A site made of helices beside a β-strand poses a mixed chemical problem: a binder has to cover greasy side chains while satisfying any polar groups it buries along with them. The quinol monooxygenase YgiN from Actinomycetes presented such a surface to the nanobody variants compared here. All structures and binding changes came from computation, and none was checked by measurement.

Target sequence: MSVVVVATISPKAEHAEEVRQAVLETVPRVHEEPGCERYSLHEGSDGALVMVEKWESPEALAAHGKADPLSELSGRLEGKLTGPPSVTVLDALPAGDPAKGAL

Starting nanobody: QVQLVESGGGVVQPGRSLRLSCAASGFTTFYYDSGWYRQAPGKQRELVAYIEFILGDTRYADSVKGRFTISRDNSKNTMYLQMNSLKPEDTAVYYCARIEEYFFRETYWGQGTQVTVSS

Computed backbone of the complex, before any changes:
Amino acid sequence: MSVVVVATISPKAEHAEEVRQAVLETVPRVHEEPGCERYSLHEGSDGALVMVEKWESPEALAAHGKADPLSELSGRLEGKLTGPPSVTVLDALPAGDPAKGAL
Amino acid sequence: QVQLVESGGGVVQPGRSLRLSCAASGFTTFYYDSGWYRQAPGKQRELVAYIEFILGDTRYADSVKGRFTISRDNSKNTMYLQMNSLKPEDTAVYYCARIEEYFFRETYWGQGTQVTVSS
Repeated sequence: MSVVVVATISPKAEHAEEVRQAVLETVPRVHEEPGCERYSLHEGSDGALVMVEKWESPEALAAHGKADPLSELSGRLEGKLTGPPSVTVLDALPAGDPAKGAL
Repeated sequence: QVQLVESGGGVVQPGRSLRLSCAASGFTTFYYDSGWYRQAPGKQRELVAYIEFILGDTRYADSVKGRFTISRDNSKNTMYLQMNSLKPEDTAVYYCARIEEYFFRETYWGQGTQVTVSS
């Protein structure tokens, strides 16, 4: 069963550009991970970085959490965030047109 | 402003059951594991039961295996410890914990709830 994730990374203001670039550099590496179906970065007007993710299975998501791209990113971000990332794990409720009602 | 609040402790006779609850508030949703720990008088705090966030895998201290069950209801942001066949040696203050393991390895603790098993 596929899993959808919304993760929010909140950089400290003095580190905003550095954090943004580190996350951007990580994205293509995550795309190569087994079971990654979507890993799409967004930025809010307050500078928060929001990742919208889709993983083939809970097992794929668990492996992602331990994989080198995320582990290396966390090391680069140490001390540069206002707090730990916010992570919400979701089950899809597809409806209507598949192109519009599902990720 | 983050808070973990335990409830359900009390005084019970050996062989009886209790159900502990741990309600979380003030947390944003983020990646973390959860656990129950206990501390008896004069002893160090020890792990009782643990549940992993993503896969929900559980583990237990040998002294409680088969008698205690950890569970959680993510929709209520609440974790539980079902304690069956209680023994006097289970007497302790029980603490719930959330453990962030990926970005900034942090442990958040509740204030504790007393469980006393005596005849």

Residues are numbered sequentially along each chain, not by an antibody scheme. Each mutant was made from the current lead, the best design up to that point, and compared with it.

## Y102M

Y102M, in the binder's CDR3 loop, was predicted to be binding-neutral. It traded an aromatic ring for a flexible thioether, but neither version could be placed reliably on the target, so no contacts explained the tie.

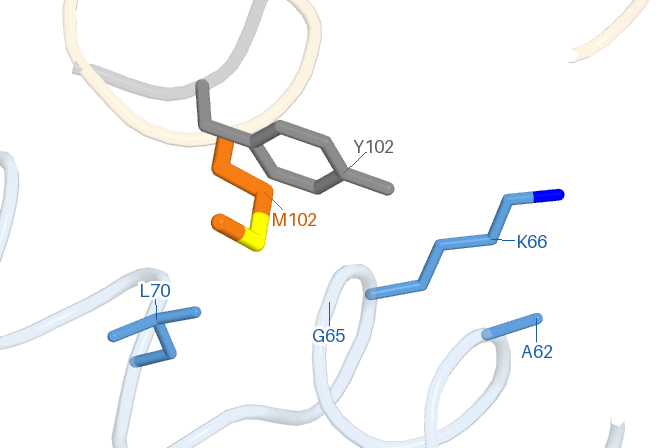
Y102M near target A62, G65, K66 and L70, with the old side chain gray, the new one orange and target residues blue. Dashes in these pictures mark polar contacts in a single prediction; a bond that most other predictions lack is treated as absent in the text.

## Y31R

The binder with Y31R was predicted to underperform the current lead. The edit put a positive charge in place of a CDR1 ring. With both binding modes uncertain, the cause remained unclear.

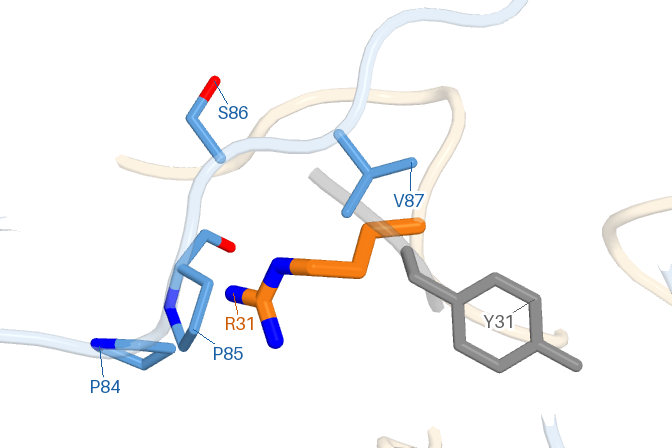
Y31R beside target P84, P85, S86 and V87.

## I54K

The I54K variant's modelled affinity decreased. Lysine may have been a poor substitute for a hydrophobic CDR2 residue, though there was no dependable complex to show it. The starting design remained the current lead.

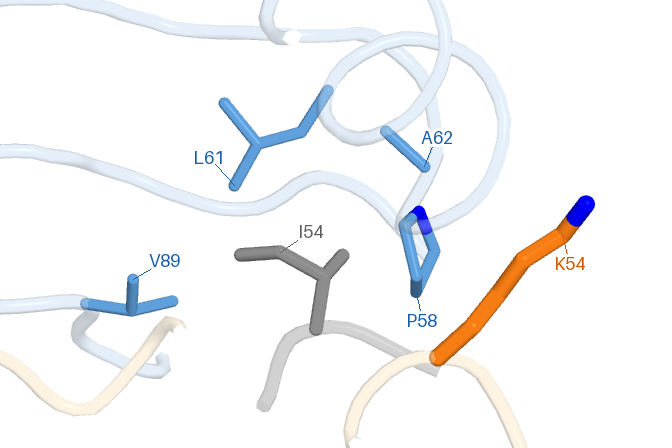
I54K with target P58, L61, A62 and V89.

## T29S

The predicted grip of the T29S variant tightened. With one methyl group removed from CDR1, the binder took up a well-defined position, where S29 brushed target P85 and V87. Space beside this strand may have been too limited for threonine. This mutant became the current lead.

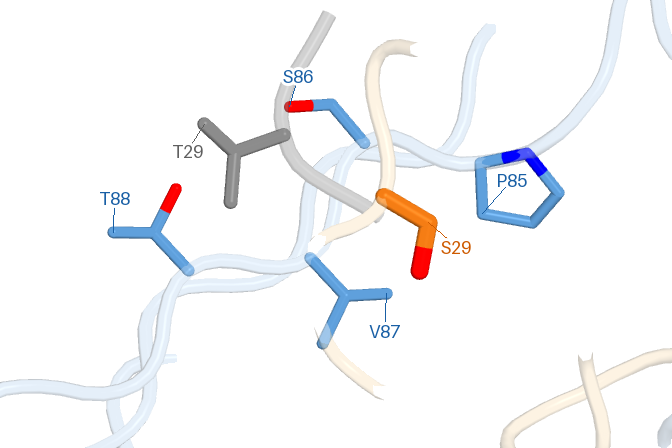
T29S alongside target P85, S86, V87 and T88.

## F104L

Weaker binding was computed for F104L. The CDR3 phenylalanine had rested against target S74, L77, E78, L81 and P85, where a helix gives way to a loop. The leucine mutant could not be placed reliably, and its smaller side chain may have covered too little of this broad patch.

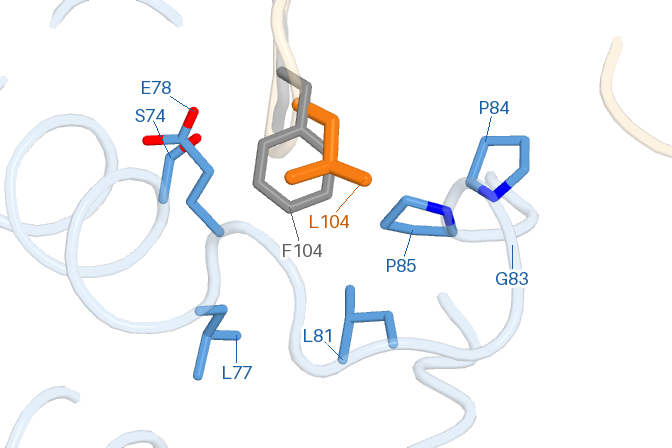
F104L among target S74, L77, E78, L81 and P85.

## I54L

I54L was neutral for predicted binding. Both isomers lay against P58, L61 and A62 on a target helix, suggesting that hydrophobic bulk mattered more here than the position of the branch. The current lead kept isoleucine.

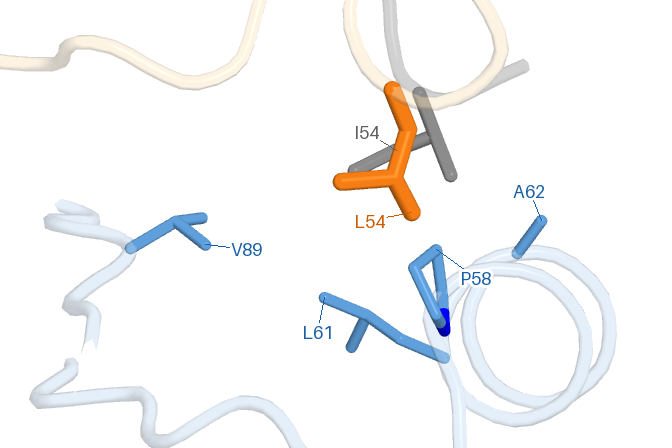
I54L facing target P58, L61 and A62.

## S29L

The binder with S29L fell far behind the current lead in the predictions. Serine had lightly touched target P85 and V87, whereas leucine left the binding mode unresolved. Like the comparison with threonine, this pointed to a shortage of room.

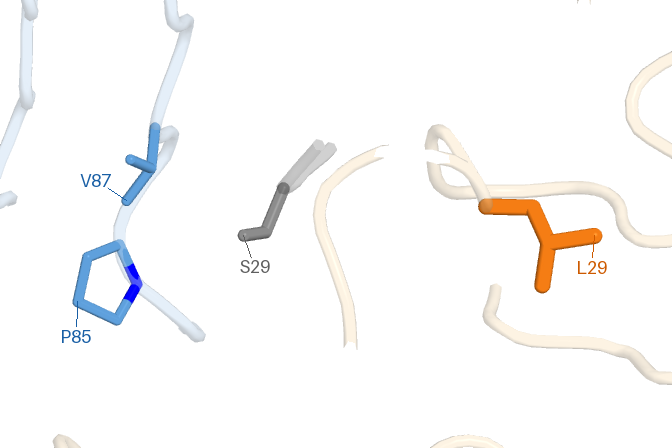
S29L laid onto the earlier design's pose, near target P85 and V87.

## Y102R

The Y102R variant's computed affinity decreased. Tyrosine had nestled among target V5, L61, H64, G65, L70 and V87 while hydrogen bonding to target E53 and H64. Arginine might seem a natural partner for that glutamate, but it gave no trustworthy complex. The largely nonpolar pocket probably suited a ring with a polar tip better than a charged chain.

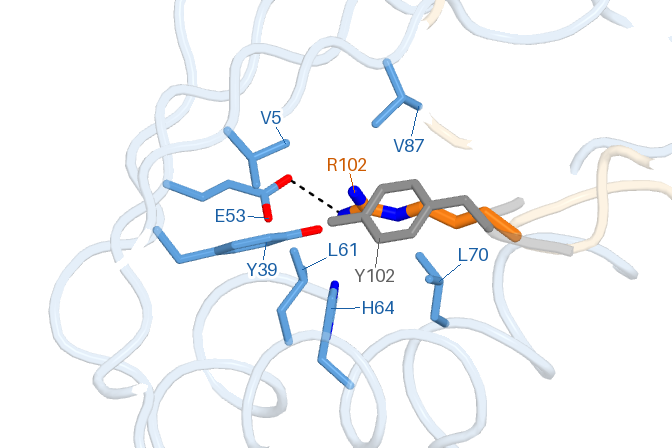
Y102R surrounded by target E53, L61, H64, L70 and V87.

## F53W/L55Y/E101D

The modelled grip of the F53W/L55Y/E101D variant loosened sharply. In the current lead, binder F53 met target V89, binder L55 met target E59, and binder E101 grazed target G65 and K66. The mutant had no clear placement. Larger CDR2 rings may have crowded the interface, but the effects of the edits could not be separated.

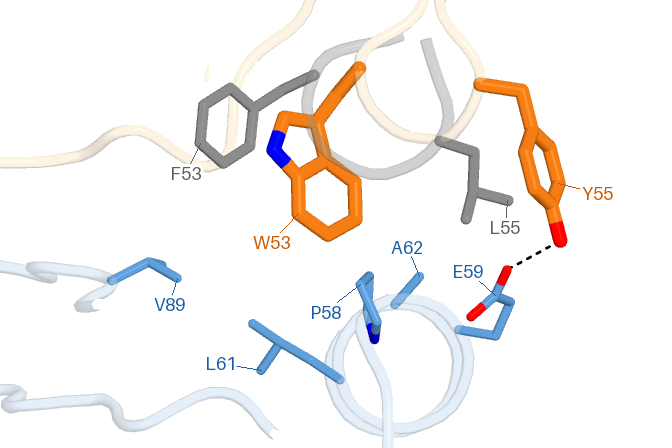
L55Y and F53W near target P58, E59, L61, A62 and V89.

## F30G/I54L/F103L

Tighter binding was computed for F30G/I54L/F103L. Binder G30 preserved the main-chain hydrogen bond to target V87, which needed no ring. Binder L54 stayed on target L61 and A62 but left P58. Binder L103 gave up target I9, kept L70, L73 and P85, and leaned on S74, to which its backbone still bonded. Binder Y102 also lost touch with target G65.

These contacts did not clearly explain the gain. I54L alone had been neutral, hinting that the other edits mattered more, though neither was isolated. All three were carried forward.

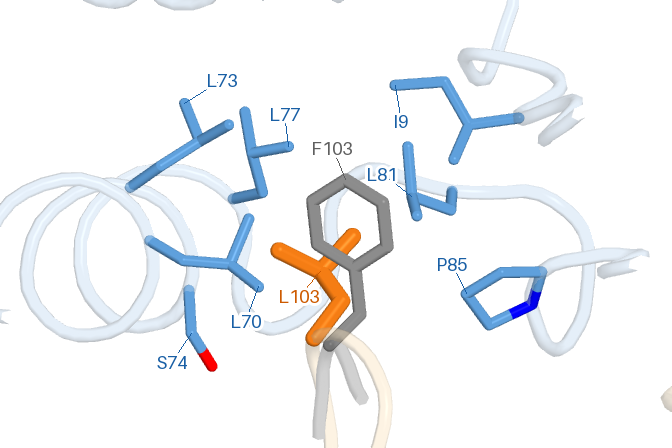
F103L among target I9, L70, L73, S74 and P85.

## L54I

The reversal L54I was predicted to be binding-neutral. Isoleucine regained target P58 alongside L61 and A62, and binder L55 picked up target A62. The extra contact brought no evident benefit, so the current lead retained leucine.

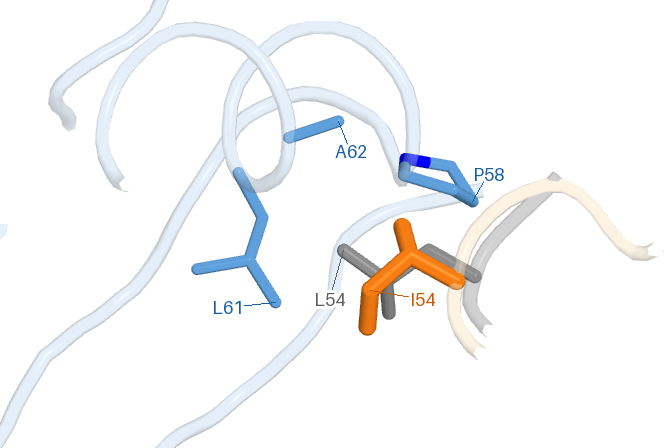
L54I against target P58, L61 and A62.

## S29K

The binder with S29K was predicted to underperform the current lead by a wide margin. Where serine had skimmed target P85 and V87, lysine skimmed V87, T88 and V89. Its neighbors suffered: binder T28 and G30 lost their backbone hydrogen bonds to target S86 and V87, respectively, and binder Y31 came off target L61. The long side chain probably pushed CDR1 away from the strand, outweighing a new contact between binder L103 and target I9.

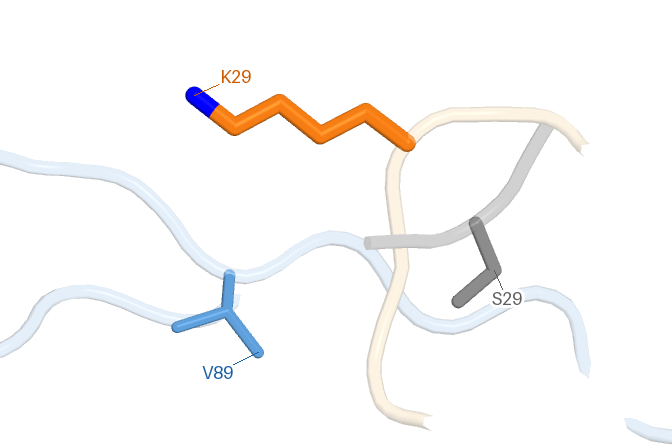
S29K near target V89, with the old binder laid onto the new pose.

## F53N/Y102N/L103Y

The F53N/Y102N/L103Y variant's predicted affinity dropped steeply. Binder N53 no longer held target V89. Binder N102 lost tyrosine's hydrogen bonds to target E53 and H64 and only grazed P84, P85 and V87. Binder Y103 reached target I9, L77 and V87 but lost the bond to S74. The CDR1 backbone bonds to target S86 and V87 also vanished. No single edit could be blamed for such widespread disruption.

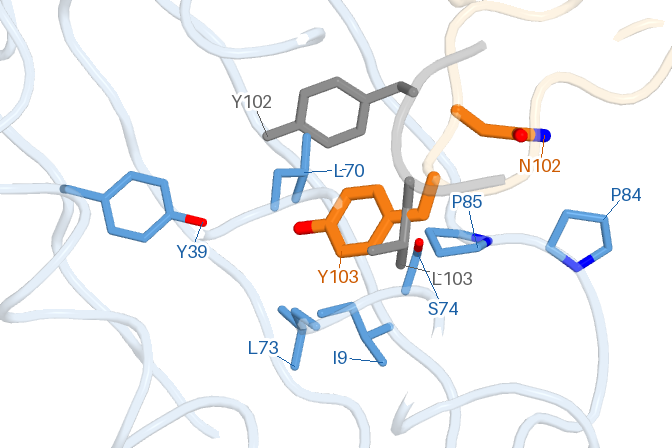
L103Y and Y102N with target I9, Y39, L70, S74 and P85.

## L55I

The computed grip of the L55I variant neither tightened nor loosened. Leucine had rested on target P58 and E59, while isoleucine only just reached E59. A new hydrogen bond from binder T28 to the backbone of target P85 may have compensated. The edit was not kept.

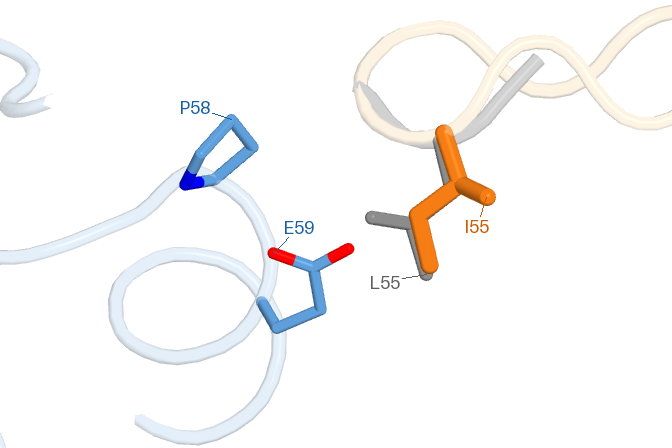
L55I next to target P58 and E59.

## G30N

Much tighter binding was computed for G30N. Asparagine kept glycine's main-chain bond to target V87, settled against T88, and used its amide to hydrogen bond to the backbone of V89.

Nearby, the hydroxyl of binder S29 now bonded to the backbone of target P85 and V87, and binder T28 engaged target S86 through its side chain instead of its backbone. Binder Y31 lost target L61, but the richer polar network along the strand apparently more than made up for it. This mutant became the current lead.

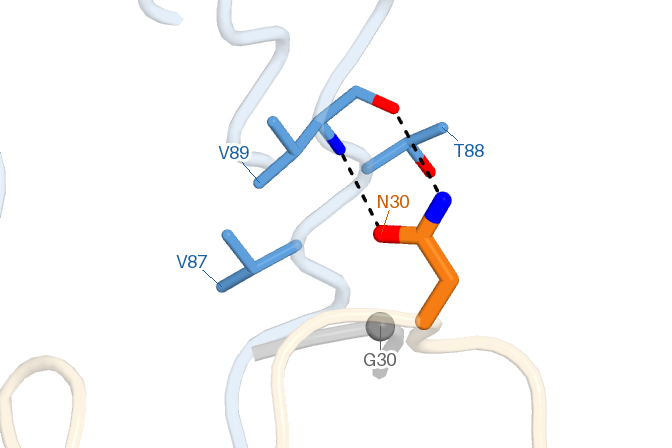
G30N alongside target V87, T88 and V89.

## S29I

S29I was a large loss for predicted binding. Isoleucine lacked the hydroxyl that had bonded to the backbone of target P85 and V87, and the mutant found no convincing position. Its branched bulk probably hurt too, since even threonine, which has a hydroxyl, had trailed serine.

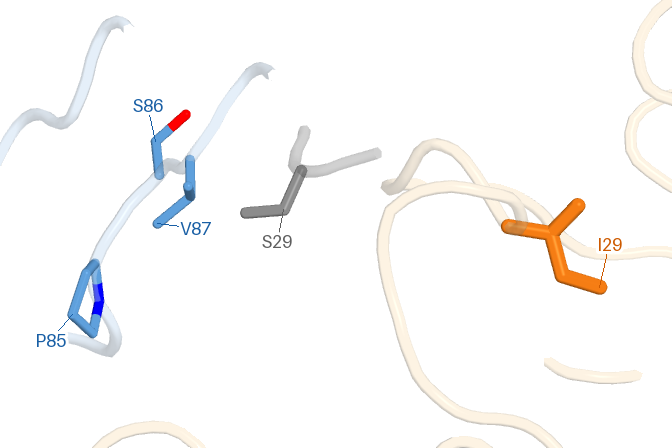
S29I laid onto the earlier design's pose, beside target P85, S86 and V87.

## N30M/Y102L/L103Y

The binder with N30M/Y102L/L103Y was predicted to fall well short of the current lead. Binder M30 retained target V87 and T88 but lost the bond to V89. Binder L102 still touched target L70 and V87 but could not bond to E53 or H64. Binder Y103 traded packing on target L73 and S74 for I9 and V87.

Binder S29 also lost its hydrogen bonds, while binder T28 switched to backbone bonds with target S86 and V87. Lost polar contacts were a plausible cause, although the edits were not tested separately.

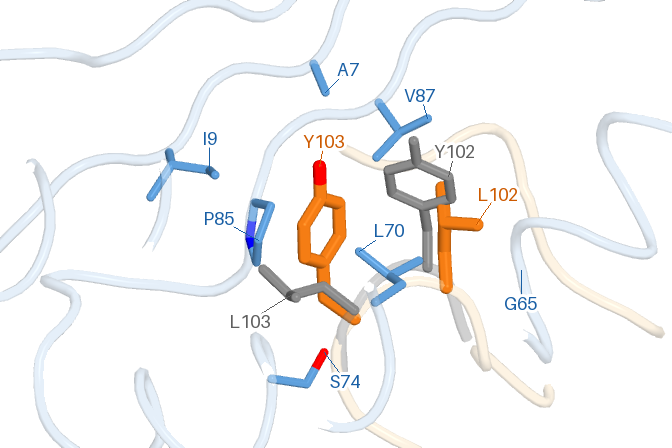
L103Y and Y102L among target I9, L70, S74, P85 and V87.

## What the predictions favor

The best design overall was the G30N mutant, which differed from the start by T29S/F30N/I54L/F103L. It was predicted to bind far better than the start, through a confidently modelled interface.

Final sequence: QVQLVESGGGVVQPGRSLRLSCAASGFTSNYYDSGWYRQAPGKQRELVAYIEFLLGDTRYADSVKGRFTISRDNSKNTMYLQMNSLKPEDTAVYYCARIEEYLFRETYWGQGTQVTVSS

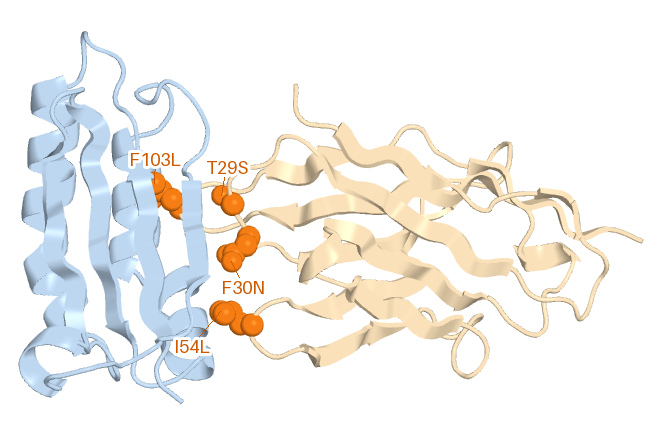
The final complex, with the target pale blue, the binder pale orange and side chains that differ from the start as orange spheres.

Along the target's P85–V89 stretch, the predictions favor a close-fitting, hydrogen-bonding CDR1. That means a small serine at binder position 29, where every larger residue tried did worse, and an asparagine at 30 that bonds through both backbone and side chain. Binder T28 extends this network, while the rings of binder Y31 and F53 cover target V89.

In CDR3, they favor Y102, whose ring and hydroxyl suit the pocket at target E53 and H64, and a broad F104 ring near target L77 and L81. Leucine fits at binder position 103, though its own contribution was never isolated. In CDR2, leucine and isoleucine serve about equally at 54 and 55 against the target helix. The changes to avoid are added bulk at binder position 29, positive charge at 31, 54 or 102, loss of the ring at 104, and anything that pulls CDR1 off the target strand.